# Tuning a minibinder against a PaREP1 family protein

A loop tyrosine, with a phenylalanine and a lysine nearby on the preceding helix, is the landmark of this site on a PaREP1 family protein from Pyrodictiaceae. The binder is a helical miniprotein of 82 residues. All structures and binding effects below are model predictions, so experiments could tell a different story.

Target sequence: MGGLELNTLEKPLPKLVKDPAGYASTRLLEALLESILALEFLEKGYTRNAAGKAFQAWKALTAAILALELPRLESLLKSERERKWVKEKGILRTPTSRLLALASLLEKLGYEHFRAYTHVALNLHEYQYHGPDPDMELSRYRSRAEAVEDIERLIKVIVRHVERLGNKLGEKHTSEHKEALEHLRKRLEKIHN

Starting binder: MSKEEKRKKLEFILKKLEKLEKDGFLSAESYLSMFLMVKELEDDGQKKVGENFEEFLKANPEKIAKSLKKFKKAVKEALKEV

This is the structural model for those sequences.
Amino acid sequence: MGGLELNTLEKPLPKLVKDPAGYASTRLLEALLESILALEFLEKGYTRNAAGKAFQAWKALTAAILALELPRLESLLKSERERKWVKEKGILRTPTSRLLALASLLEKLGYEHFRAYTHVALNLHEYQYHGPDPDMELSRYRSRAEAVEDIERLIKVIVRHVERLGNKLGEKHTSEHKEALEHLRKRLEKIHN
Amino acid sequence: MSKEEKRKKLEFILKKLEKLEKDGFLSAESYLSMFLMVKELEDDGQKKVGENFEEFLKANPEKIAKSLKKFKKAVKEALKEV
């Protein structure tokens, strides 16, 4: 991890309602750093821990996109109760039990396949706690290799989303984001060579 | 490294471990900072800190509480020596 003197995530998160772009910027950096940490665990062979970090990266990405899309989300939601829940809990906490519902909202806003990849993230969450399961009773992954493949796939998808969101972030897409993205691109290229 | 630098790094690690125990969660930035600091401490002769950190990283969720306690103990022992 050369050159990463990271202080951004040690500061309080920007307040979602006051500064949604700042909140999203911080959660996108979190998604990238969790992805880097997942690859560190993979390199050490600790696949269950790697899966857990990939899941956390996906939750951070989900929260970031929801924050950036908040005005469109509010128009999409039919009740004041739903709008209030999203702003006070849904985005801030990305609760595991509601993650597919949040992903479905993002698909309605044009984030194609987001629900499908959220299923991948949830499978990795199960793998974190249960490990490989040849009978697939507690985990969808029969082997460590199957889990590793999906960890890497999910991280590639996260990178693509963060790259595409750069235009929406403007100046909030900082050198820290760019350095983390470059690091991830290089690591992911080495895995497939 | 100086005694003061060593103390500051060990105190940082201890605070992060206490936060993890309290909140059940620790940020990726904190983990990555600990990677760097533990490496520096290990290179400066803190072998038990390094060994217990690796066991902590290796621990699966069902064993993480036990490995965290051991790692925290190693950090506290290192602090007593500074």

At the start, binder helix 2 lies against target L33, E34 and L37 and the target's N-terminal stretch. Helix 3 meets target F41, K44 and the tyrosine, Y46, while the following loop reaches target R48, N49 and Y129. Every mutation is in the binder, and each variant is built from and compared with the parent, the best design so far.

## 1. E54F and E62F

With E54F and E62F, predicted affinity falls sharply. In the parent, E54 on helix 3 forms a salt bridge with target K44 and both hydrogen-bonds to and rests against target Y46. Binder E62, in the loop, pairs with target R48. Phenylalanine can make none of these polar interactions, which may be why the variant has no reliable docked position, though the two losses cannot be separated.

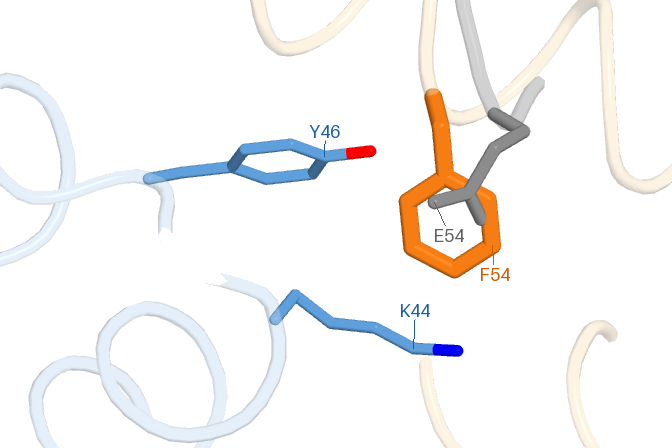
E54F beside target K44 and Y46, with the old side chain in gray, the new one in orange and target residues in blue. The close-ups each come from a single predicted structure, whose polar contacts are dashed; the text follows the consensus of the predictions, so the two can differ.

## 2. N60H

N60H gives a poorer predicted binder. The loop asparagine lies against target R48, and histidine keeps that contact while adding a hydrogen bond. However, binder E62 loses its salt bridge to the same arginine, so the new bond may come at the price of a more valuable one.

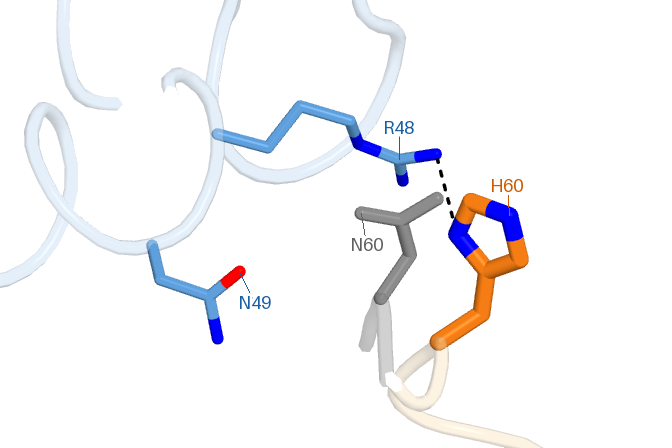
N60H with target R48 and N49.

## 3. A28H

The modelled interface deteriorates badly with A28H. This helix 2 alanine sits against target L33 and E34, and with histidine there is no dependable binding mode. The likely reason is that a space suited to a methyl group cannot take a ring.

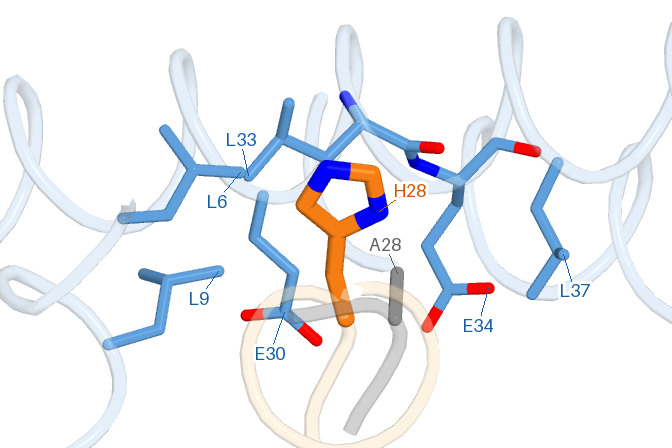
A28H laid onto the parent's pose, near target L33, E34 and L37.

## 4. M37V and A59S

The variant with M37V and A59S is expected to be a much stronger binder. Binder position 37, on helix 2, has no stable target contact before or after, and loop position 59 keeps its backbone hydrogen bond to target N49. The visible gain is that binder A28 now also touches target L37. The contacts do not explain so large an effect, and neither mutation can be credited alone. Both carry forward into the new parent.

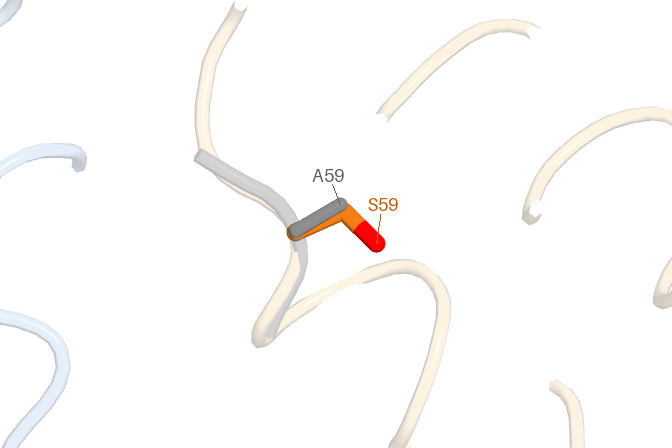
A59S, with no target residue close enough to draw.

## 5. L36K and L57A

Predicted affinity is far lower with L36K and L57A. Binder L57, on helix 3, nestles against target F41, K44 and Y46. Alanine loses all of that packing and keeps only the backbone hydrogen bond to target N49, while binder S59 loses its own bond to that residue. On helix 2, L36 only grazes the target's N-terminus, and lysine makes no lasting contact. Shortening L57 looks the likelier cause, although it is not isolated.

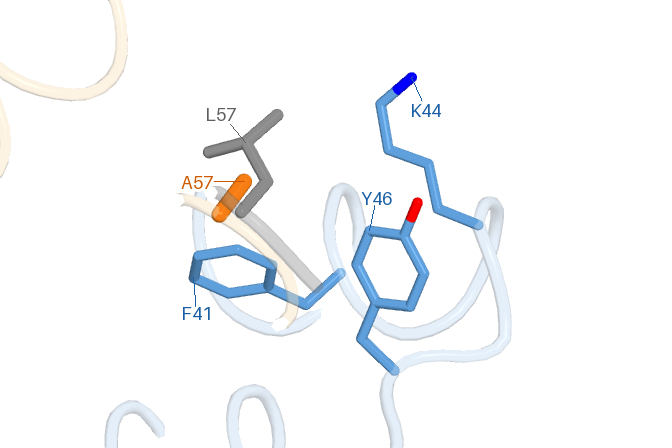
L57A facing target F41, K44 and Y46.

## 6. L36E and N60G

L36E with N60G leaves predicted affinity about level, so the parent stays. Binder position 36 gives up its faint contact with target M1, G2 and L4, and glycine at 60 merely brushes target R48 and N49. Binder E29 gains contact with target L33 but also approaches the like-charged target E176. Unless opposing effects cancel, neither replaced side chain contributes much. Unlike N60H, this variant preserves the binder's E62 salt bridge.

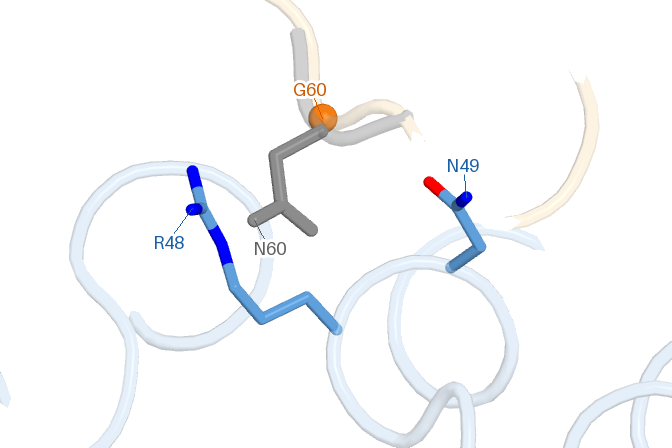
N60G next to target R48 and N49.

## 7. E29R and L57H

Combining E29R and L57H makes a far poorer predicted binder. In the parent, E29 on helix 2 lies along target L6, N7 and L9 and hydrogen-bonds to the backbone there, close to the like-charged target E10. The variant cannot be placed with confidence. A polar ring may fit badly where binder L57 meets target F41 and Y46, but the arginine's share is unknown.

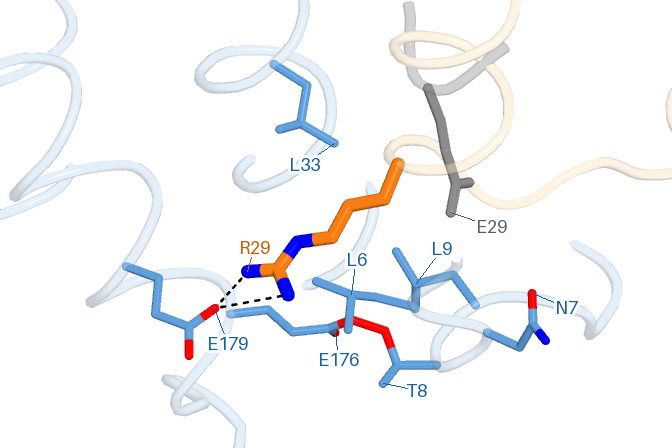
E29R among target residues including L6, N7, L9 and L33.

## 8. L26V and A28L

L26V plus A28L sends predicted affinity steeply down. Binder L26, in a loop, only skims target K53, whereas A28 is tucked against target L33, E34 and L37. No convincing complex emerges. Crowding at position 28 would fit both this result and A28H, even though leucine is nonpolar, but L26V may also contribute.

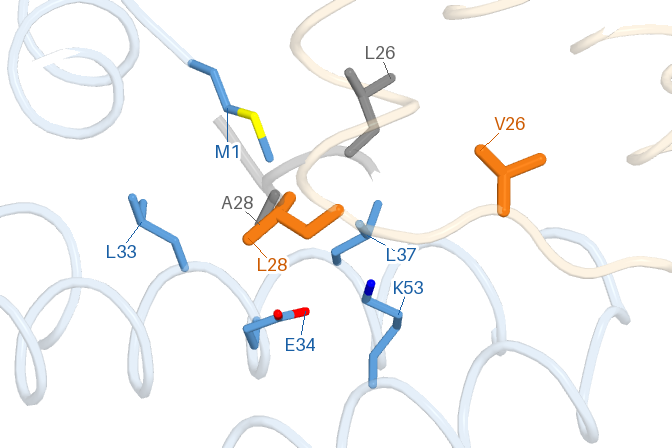
A28L and L26V with target M1, L33, E34, L37 and K53.

## 9. S27D and L32M

With S27D and L32M, the design is expected to be a much weaker binder. The parent's loop residue S27 hydrogen-bonds to target E10, and L32 on helix 2 fits against target M1, L33, I36 and L37. The variant's placement is too uncertain to read. Aspartate could repel target E10, and flexible methionine could fill the hydrophobic patch less well.

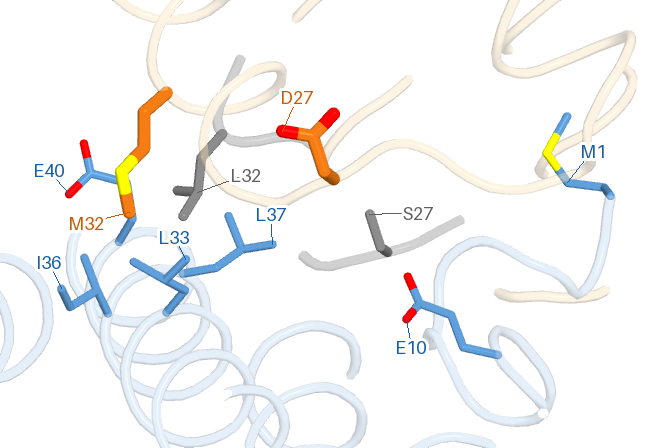
L32M and S27D near target M1, E10, L33, I36 and L37.

## 10. L57E and K58L

The modelled interface deteriorates severely with L57E and K58L. Both of these helix 3 residues lean on target Y46 in the parent, and the variant finds no trustworthy pose. Putting a carboxylate between target F41 and Y46 is probably costly, even with target K44 nearby, because a charge must shed water to sit there. The effect of K58L alone is unknown.

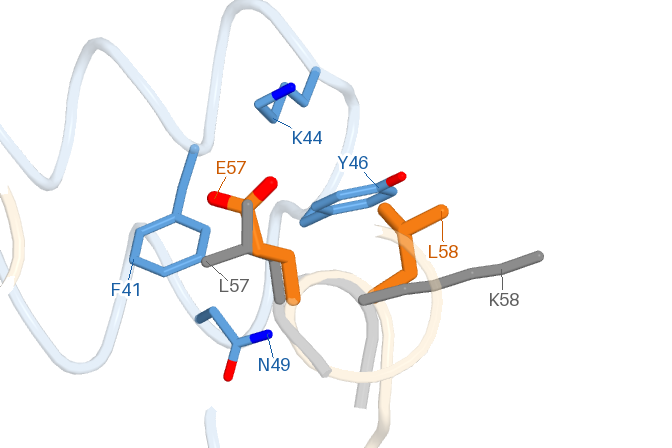
L57E and K58L laid onto the parent's pose, with target F41, K44, Y46 and N49.

## 11. E29K

Predicted affinity rises with E29K. The glutamate hydrogen-bonds to the backbone of target N7 and L9, but sits near the negative charge of target E10. Lysine gives up those bonds and lies against target L9 and L33, while binder A28 loses touch with target L37. No new salt bridge appears, so the gain plausibly comes from relieving repulsion and laying lysine's hydrocarbon stem against the leucines. E29K joins M37V and A59S in the parent.

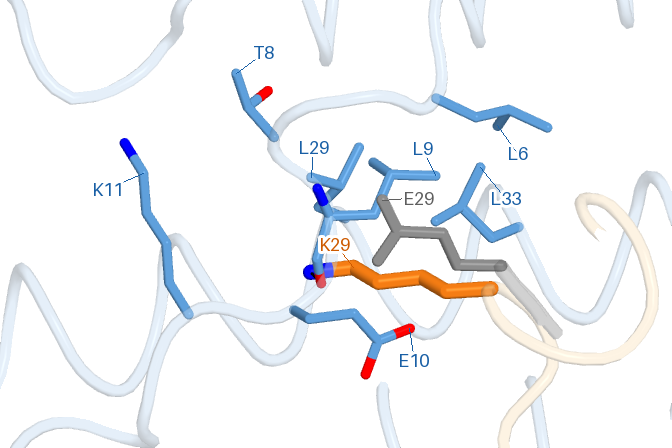
E29K with target residues including L9, E10 and L33.

## 12. S30V

S30V makes no appreciable difference to predicted affinity and is not kept. On helix 2, serine hardly reaches target E10, whereas valine rests against it. Binder F12 picks up target L6, but binder L32 and L36 let go of target M1, so the gains and losses may balance.

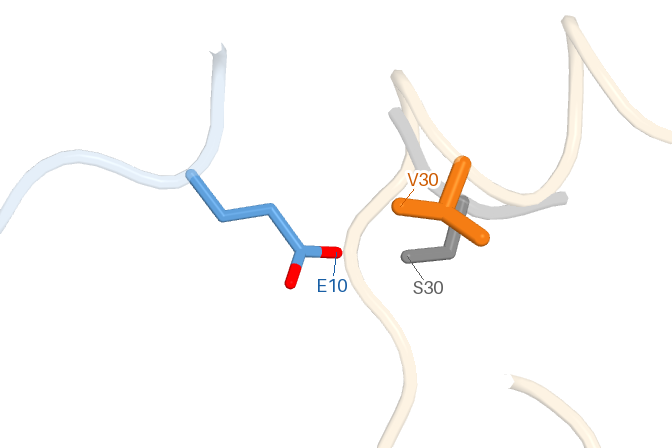
S30V beside target E10.

## 13. F53S and E62G

F53S together with E62G yields a much poorer predicted binder. Glycine removes the side chain that pairs with target R48, and the docking becomes unreliable. Binder F53, on helix 3, has no consistent target contact but may support the binder's own fold. Either loss could be responsible, although E62 is also a suspect in variants 1 and 2.

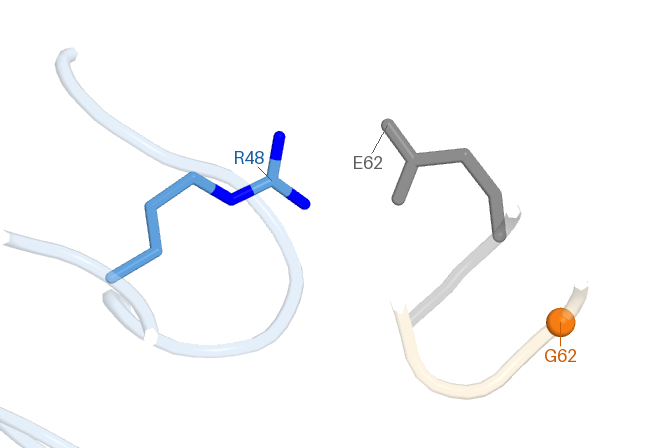
E62G opposite target R48.

## 14. K16R

Predicted affinity is essentially unchanged by K16R, and the parent is retained. The lysine on helix 1 forms a salt bridge with target E10, while arginine makes no persistent contact. That bridge seems to be worth little, as is common for ion pairs exposed to water.

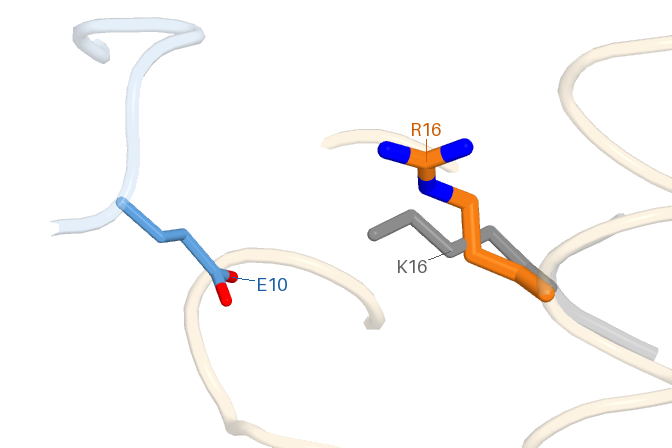
K16R and target E10.

## 15. K16E and L57P

With K16E and L57P, predicted affinity falls a long way, and no credible pose remains. K16E turns the pairing with target E10 into a possible repulsion, though K16R suggests that simply losing the bridge is cheap. Proline is the stronger suspect: it removes the leucine that meets target F41, K44 and Y46 and can distort helix 3.

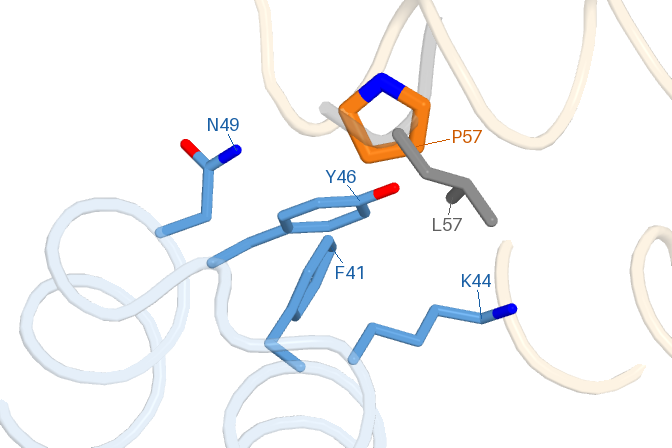
L57P laid onto the parent's pose, by target F41, K44, Y46 and N49.

## 16. K9Y and K16R

The K9Y and K16R variant is expected to bind about as well as the parent, which stays. Binder position 9, on helix 1, does not steadily engage the target as either residue. Arginine again drops the bridge to target E10 and just grazes target L6, while binder L32 and L36 lose target M1. These contacts appear dispensable.

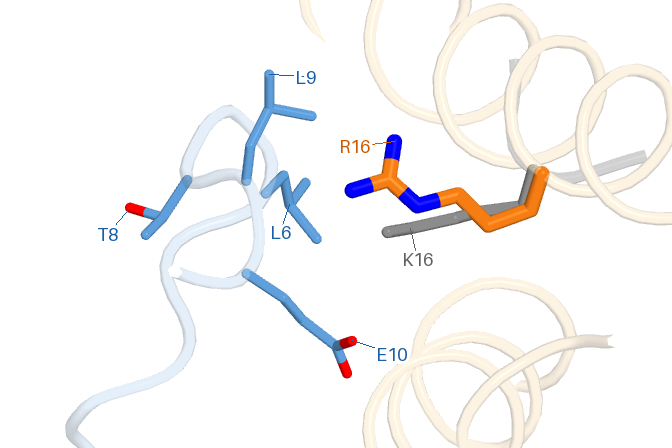
K16R with target L6, T8, L9 and E10.

## 17. L57Q

L57Q leaves predicted affinity much lower. Glutamine still touches target F41, keeps the backbone bond to target N49 and adds a hydrogen bond to target K44, but the packing against target K44 and Y46 is gone. Helix 2 is affected too: binder Y31 gains target F41, while L32 loses target I36 and F35 loses target L37 and E40. This mutation isolates position 57 and suggests that a hydrogen bond cannot replace leucine's nonpolar fit.

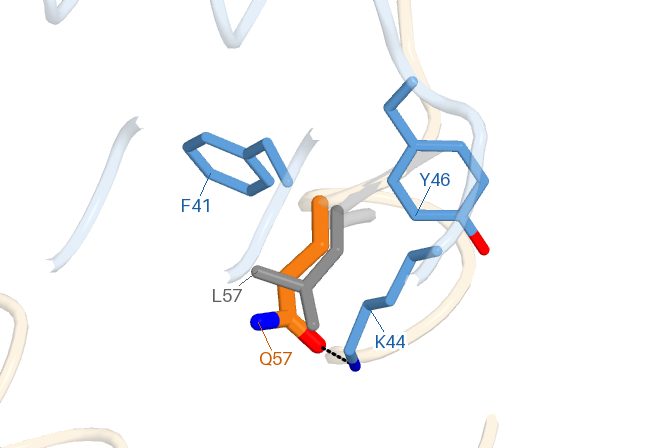
L57Q against target F41, K44 and Y46.

## 18. L32Y

With L32Y, the modelled interface deteriorates greatly. Tyrosine retains target M1, L33 and L37 but trades target I36 for target L9. Nearby, binder A28 and K29 both lose target L33, and binder F35 loses target L37. The larger ring probably keeps helix 2 from seating closely.

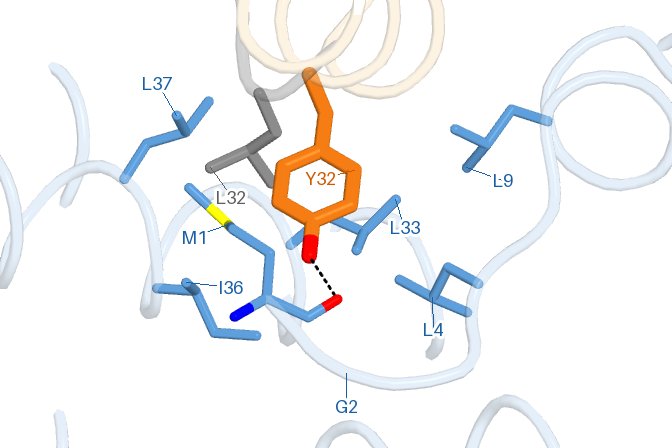
L32Y among target residues including M1, L9, L33, I36 and L37.

## What this target wants

The best design carries M37V, A59S and E29K. It is a far better predicted binder than the start, with a confidently modelled interface.

Final binder: MSKEEKRKKLEFILKKLEKLEKDGFLSAKSYLSMFLVVKELEDDGQKKVGENFEEFLKSNPEKIAKSLKKFKKAVKEALKEV

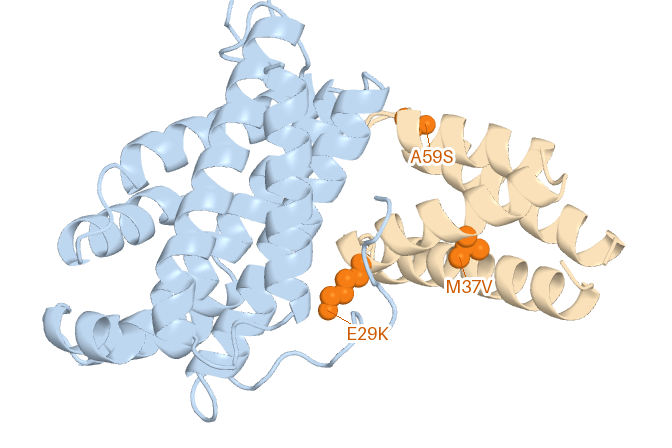
The final complex, with the target in pale blue, the binder in pale orange and side chains that differ from the start as orange spheres.

The predictions favor two closely fitted hydrophobic contacts. One is binder L57 against target F41, K44 and Y46. Every variant replacing it fares far worse, though only glutamine is tested alone. The other is helix 2 against target L33, I36 and L37, with a small alanine at 28 and leucine at 32, accompanied by the untested Y31 and F35. Extra bulk at 28 or 32 is best avoided.

Around these, the predictions favor lysine over glutamate at binder position 29, near target E10, and valine at 37 with serine at 59 as a pair. They also support keeping acidic residues at binder positions 54 and 62, opposite target K44 and R48, although neither is mutated alone. Binder positions 9, 16, 30, 36 and 60 tolerate some changes without benefit. An added hydrogen bond is not favored when it displaces existing packing or the salt bridge to target R48.